# Substitutions in a minibinder against an Undibacterium hydrolase

The target is an alpha/beta hydrolase from Undibacterium.

Target sequence: MTFVVDFPAGSGSFPAIVIAPGLRYAMHRELFSLLADNAVTAGFAVCRFNWRFYESDPLAGLPSSALQDELEQLKEVIGQLRAESRVLPAQVHVVGKSFGSIVAWQALRDDAELKSGVLMTPLFDEMQDEQPCDVTDTYYPGLLAESSPLQIVCGDNDPHCRVASVHRIADQVAANTTLTLLRGDYLLQIYAPDTQLLAHASAENMALAADAVVQFLTRQHSICSTNN

Starting binder: MSREEKLAELLEEVREYIDYILKRRESALKDSNVTISIKIYRRGNNLVIEVEVIRKDTGKRGTYEIILPIPKELLEEE

The predicted pose of the binder on its target:
Amino acid sequence: MTFVVDFPAGSGSFPAIVIAPGLRYAMHRELFSLLADNAVTAGFAVCRFNWRFYESDPLAGLPSSALQDELEQLKEVIGQLRAESRVLPAQVHVVGKSFGSIVAWQALRDDAELKSGVLMTPLFDEMQDEQPCDVTDTYYPGLLAESSPLQIVCGDNDPHCRVASVHRIADQVAANTTLTLLRGDYLLQIYAPDTQLLAHASAENMALAADAVVQFLTRQHSICSTNN
Amino acid sequence: MSREEKLAELLEEVREYIDYILKRRESALKDSNVTISIKIYRRGNNLVIEVEVIRKDTGKRGTYEIILPIPKELLEEE
Repeated sequence: MTFVVDFPAGSGSFPAIVIAPGLRYAMHRELFSLLADNAVTAGFAVCRFNWRFYESDPLAGLPSSALQDELEQLKEVIGQLRAESRVLPAQVHVVGKSFGSIVAWQALRDDAELKSGVLMTPLFDEMQDEQPCDVTDTYYPGLLAESSPLQIVCGDNDPHCRVASVHRIADQVAANTTLTLLRGDYLLQIYAPDTQLLAHASAENMALAADAVVQFLTRQHSICSTNN
Repeated sequence: MSREEKLAELLEEVREYIDYILKRRESALKDSNVTISIKIYRRGNNLVIEVEVIRKDTGKRGTYEIILPIPKELLEEE
């Protein structure tokens, strides 16, 4: 299993994030590179990895049927990150994109020592017979009872995470929750009305999402520091 | 489109987002234990609408952070 940890400059110990990738949205894709660069600049160690099913077969590999292998892998990566001498083990956050947000949620639910969680472009909706169906309870069981700080980041044109669905979740989650809503689809891409990809606006949008995540993560340390 | 018309469009979009959140949280408007805070500010070339719903008795908060690009016509100094 291959993972990469990027550290801030200097000799201190750092809070850390682990980024759980998408189904085929691998660890070096532009959004994750922007997030890692921004988080490192803000003083976070950043861990990126690819799922074992993706490494085995990037085109057709599939997760385990109940995601048990993927949750085990993510917990293993978190454990290795906590063992790094330059990582503050009580200051680890989990970030998940799309498919990765399902597994990141399960890790957050199972591990009270994780500082916070970020669900980027979560999969609250699924098309079934050409109708969007709410699958939140299927993919994120017990989400509404979560007590750890939580950020949900989504585009306003994402068929897998409709604006109404994400507002309903944000309204009801027990945790201190931040909903970050920006323009874009499930890849945070922006299209003109004639369906042409606006490449520059889309790149700026990914950078904006990465910045919003780092701002949320940074606030968790400021708030914790003030109260303790 | 004129600068004034671009501003009016942006303000209408802002109003629509705030209206949507407040309609969903209508019961909070009637609850004396709830504070609703609305901030609108610039972050780089984007306008941020931040709506925070706080229960005073528990301290629980939900934050809505809606990020809208500012049209370039409104970013230019005159």

All structures and binding effects here come from computation rather than measurement.

## Round 1

Problem: Is predicted binding preserved, improved, or reduced following R25L?

Solution: Greatly reduced. R25, in the binder's first helix, lies against the target's D171 and forms a salt bridge with it. Leucine has no charge to offer and finds no steady contact, which probably accounts for the drop. The starting design remains the parent.

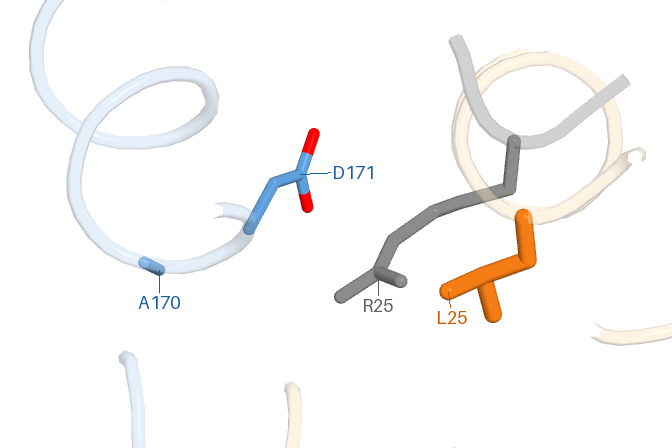
R25L near the target's A170 and D171, with the old side chain gray, the new one orange and target residues blue. Dashes in these pictures mark polar contacts in a single prediction; the text goes by what most predictions agree on, which may be fewer bonds.

## Round 2

Problem: Label the R24Y variant as a predicted gain, loss, or neutral change in binding.

Solution: A large loss. The binder's R24, in the same helix, rests on the target's H167 and R168 and pairs with D171. Tyrosine reaches the target's A164 and H167 but gives up the salt bridge, and the binder's Y64 loses its hydrogen bond to D171. A ring seems a poor replacement for the charge.

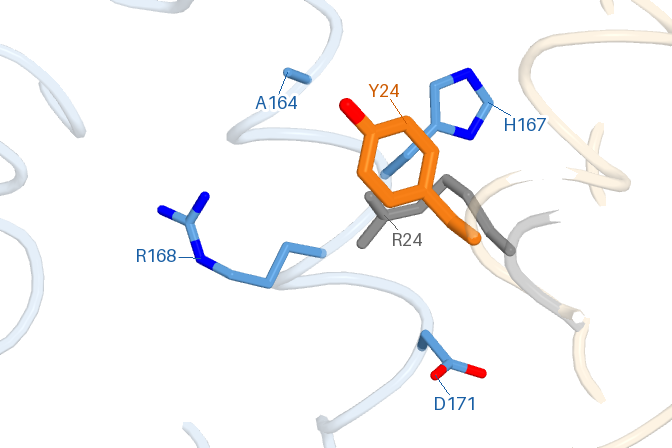
R24Y with the target's A164, H167, R168 and D171.

## Round 3

Problem: Comment on whether R24Q is expected to favour or disfavour binding.

Solution: It disfavours binding in the model. Glutamine is polar but shorter and neutral, and holds none of arginine's contacts steadily. The binder's Y64 also leaves the target's H167. Polarity alone appears insufficient.

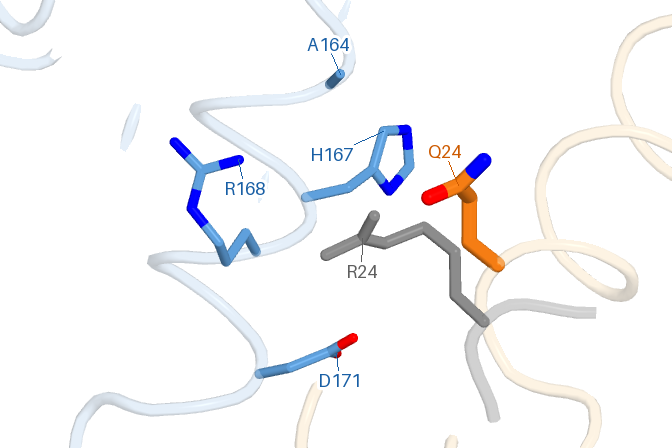
R24Q beside the target's A164, H167, R168 and D171.

## Round 4

Problem: Does R24T preserve, improve, or reduce predicted binding?

Solution: It reduces it. Threonine, probably too short to span the gap, makes no lasting contact. The binder's R25 lets go as well, so neither of the parent's arginines now pairs with the target's D171.

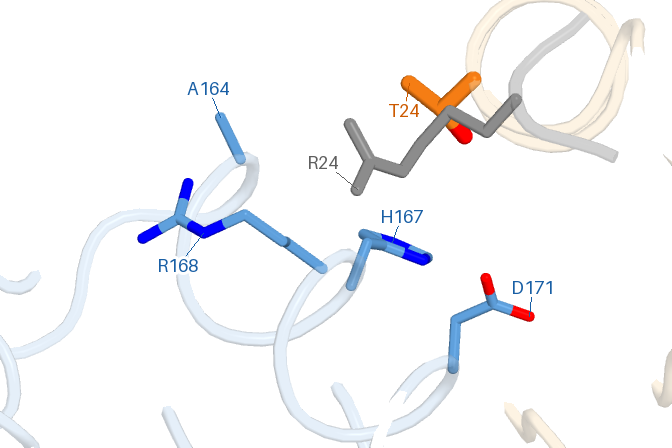
R24T and the target's A164, H167, R168 and D171.

## Round 5

Problem: Is E65L a gain, a loss, or neutral for modelled binding?

Solution: A loss. E65, in the binder's third strand, makes backbone hydrogen bonds with the target's L179 and L181, while its side chain lies against and hydrogen-bonds to T180. Leucine instead touches the target's L182, and its backbone partners become L181 and R183. Without the polar link to T180, the strand pairing seems to slip.

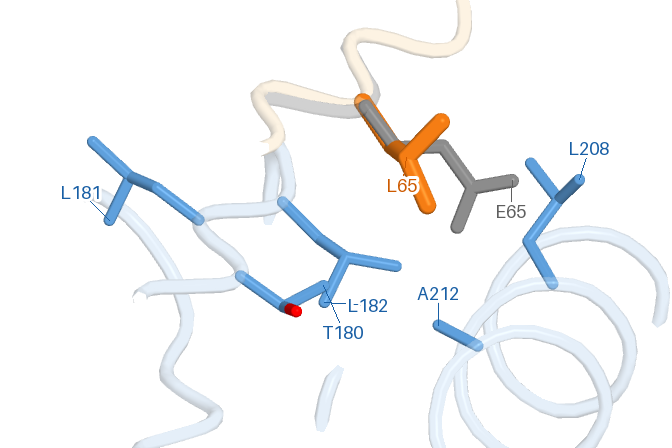
E65L, with the old binder laid onto the new pose, by the target's T180, L181, L182, L208 and A212.

## Round 6

Problem: Is N46L predicted to favour or disfavour binding?

Solution: It strongly disfavours it. N46, in the binder's second strand, touches L208 on a target helix, and so does leucine. Elsewhere, the binder's I67 gains contact with the target's L182, while its R25 and Y64 stop resting on D171 and H167, respectively. These changes do not readily explain so large a drop.

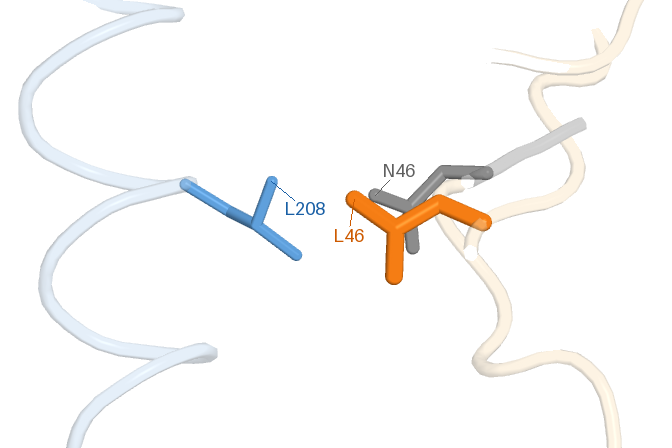
N46L next to the target's L208.

## Round 7

Problem: Is computed binding preserved, improved, or reduced following Y20Q?

Solution: Reduced. Y20, in the binder's first helix, sits against the target's H167, whereas glutamine only grazes V163. The binder's R24 also loses its hold on the target's R168 and D171, so the cost may not come from the missing ring itself.

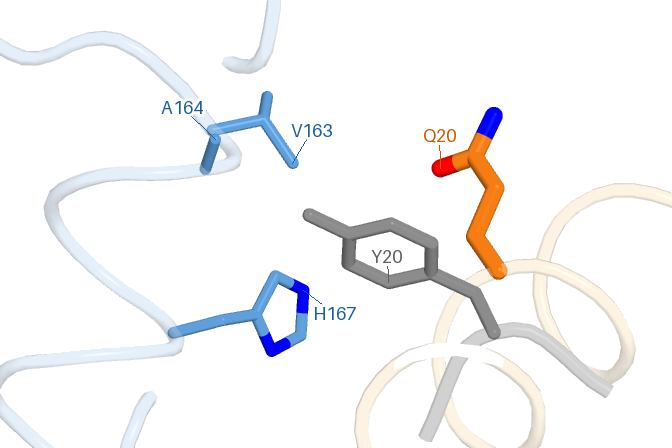
Y20Q with the target's V163, A164 and H167.

## Round 8

Problem: Label R25F as gain, loss, or neutral with respect to predicted binding.

Solution: A large loss. Phenylalanine cannot reproduce arginine's salt bridge with the target's D171. However, this variant's placement on the target is uncertain, so its contacts cannot supply an explanation.

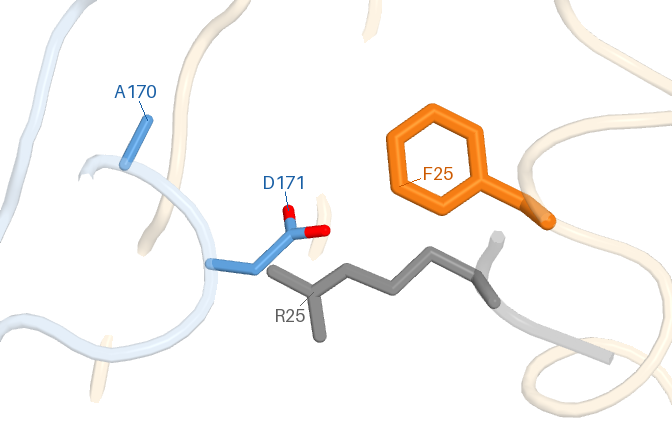
R25F near the target's A170 and D171.

## Round 9

Problem: Comment on whether R61E favours or disfavours modelled binding.

Solution: It disfavours it. The binder's R61, in the third strand, makes backbone hydrogen bonds with the target's N176 and T177. Glutamate merely brushes this stretch, and the binder's K60 loses its bond to the target's V173 backbone. The charge reversal may loosen this end of the strand indirectly.

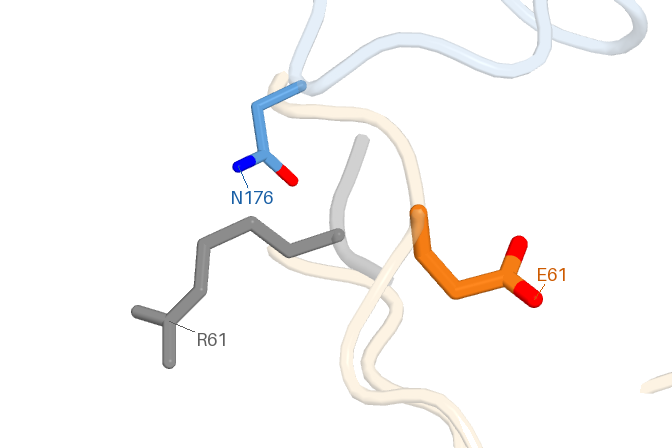
R61E beside the target's N176.

## Round 10

Problem: Following E65R, is binding expected to be preserved, improved, or reduced?

Solution: Reduced. Arginine keeps the backbone pairing with the target's L179 and L181 but loses the side-chain contacts with T180, and the binder's R24 parts from the target's D171. Leucine lost the same contacts, suggesting that glutamate's fit to T180 matters beyond strand pairing.

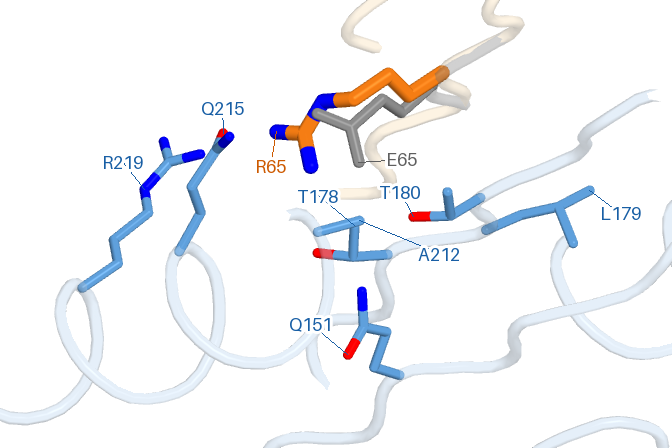
E65R among the target's Q151, T178, L179, T180, A212, Q215 and R219.

## Round 11

Problem: Is the R25A variant a predicted gain, loss, or neutral change?

Solution: A large loss. Alanine removes the salt bridge to the target's D171 and makes no stable contact, while the binder's K60 and R61 lose hydrogen bonds to the target's V173 and N176. Small and large nonpolar replacements fare alike, so the missing arginine is a likelier cause than crowding.

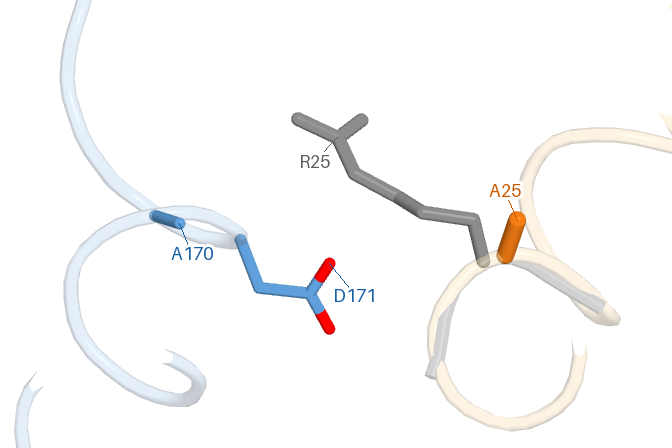
R25A with the target's A170 and D171.

## Round 12

Problem: Does Y20D favour or disfavour predicted binding?

Solution: It does neither, and the parent is kept. Aspartate only skims the target's V163 and H167, and the binder's R24 again loses its salt bridge. The binder's R25 gains a hydrogen bond to the target's H167, and K60 one to the A170 backbone. These may compensate, but the contacts do not clearly explain why aspartate is tolerated and glutamine is not.

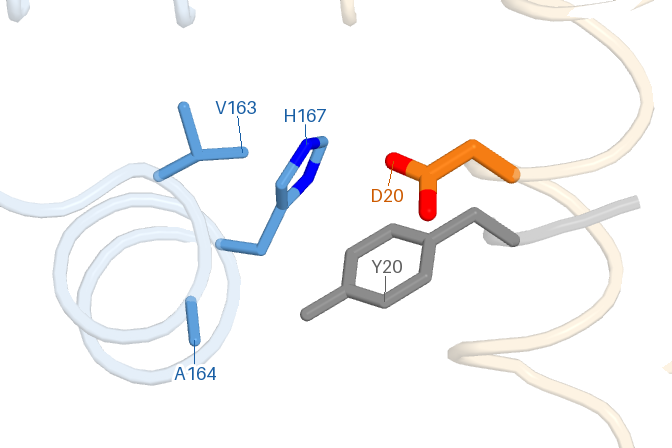
Y20D near the target's V163, A164 and H167.

## Round 13

Problem: Is predicted binding preserved, improved, or reduced following N46H?

Solution: Improved, and this variant becomes the parent. Histidine keeps asparagine's contact with the target's L208 and also reaches E204. A polar ring may suit this mixed nonpolar and acidic patch better than leucine does. The binder's I67 gains the target's L182, but it did so with N46L too, so that alone cannot explain the benefit. The improvement comes despite the loss of the binder's R25 salt bridge.

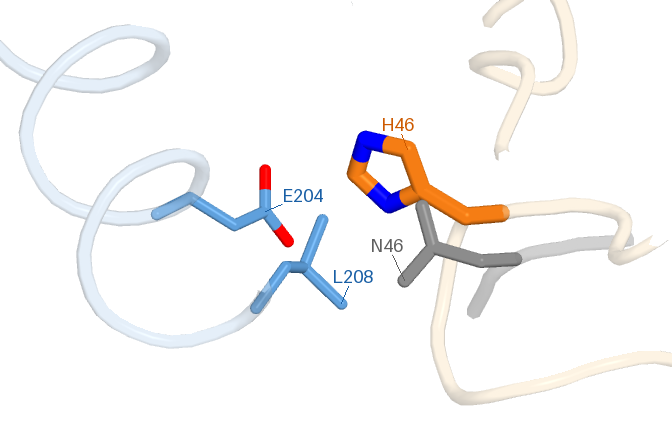
N46H beside the target's E204 and L208.

## Round 14

Problem: Label I67L as a gain, loss, or neutral change in computed binding.

Solution: A loss. The binder's I67, in the third strand, pairs with the backbone of the target's L181 and rests on L182. Leucine keeps both and adds T180 and L208, so the contacts do not account for the result. Isoleucine's beta-branched shape may simply suit a strand better.

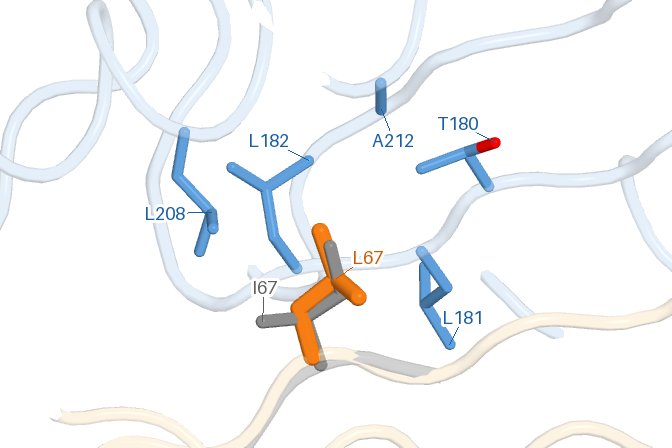
I67L with the target's T180, L181, L182, L208 and A212.

## Round 15

Problem: Comment on whether G62K is expected to favour or disfavour binding.

Solution: It favours binding in the model and joins N46H in the parent. G62, in the binder's third strand, scarcely meets the target's T177. Lysine lies along the target's A170 and T177 and hydrogen-bonds to T177 and to the backbones of A170, V173 and A175. Its positive tip probably suits the carbonyl oxygens exposed where the target's helix gives way to a loop.

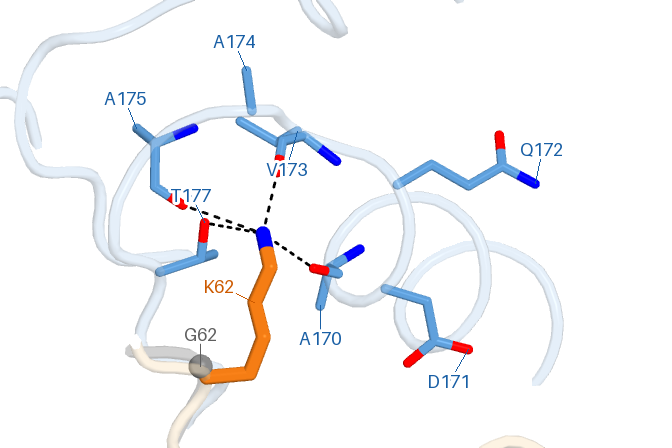
G62K among the target's A170, D171, Q172, V173, A174, A175 and T177.

## Round 16

Problem: Does R24I preserve, improve, or reduce modelled binding?

Solution: It reduces it, so the parent stands. Isoleucine still touches the target's H167 but loses R168 and D171. The binder's R25 regains its salt bridge, yet Y64 loses its bond to the target's D171. As with the other replacements here, arginine's combination of reach and charge appears to be missed.

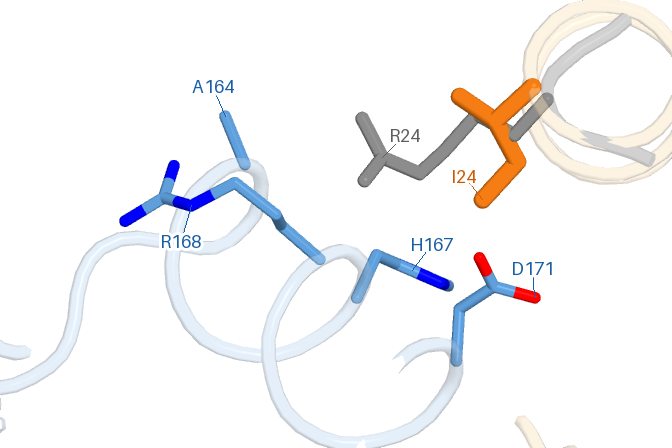
R24I with the target's A164, H167, R168 and D171.

## What the target wants from a binder

The best design carries N46H and G62K. It is predicted to bind far better than the starting design, with a confidently modelled interface.

Final binder: MSREEKLAELLEEVREYIDYILKRRESALKDSNVTISIKIYRRGNHLVIEVEVIRKDTGKRKTYEIILPIPKELLEEE

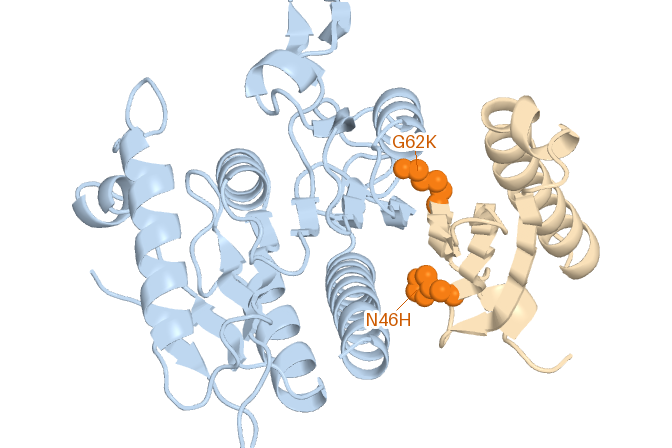
The whole final complex, with the target pale blue, the binder pale orange and side chains that differ from the start as orange spheres.

The predictions favour a binder strand that pairs with the target's T177, L179 and L181, here through the backbones of R61, T63, E65 and I67. Along it they favour lysine at 62 for the target's loop backbone, glutamate at 65 for T180, and isoleucine at 67 against L182 and L208. On the neighbouring binder strand, position 46 does best with histidine against the target's L208.

The binder's helix meets the target's H167 through Y20, I21 and R24, although position 20 tolerates aspartate. Position 24 prefers arginine, which joins the binder's Y64 in holding the target's D171. Arginine is also favoured at binder position 25, even though it has no steady contact in the final model.

The predictions argue against neutral replacements for either helix arginine, charge reversal at binder positions 61 or 65, glutamine at 20, and leucine at 46, 65 or 67.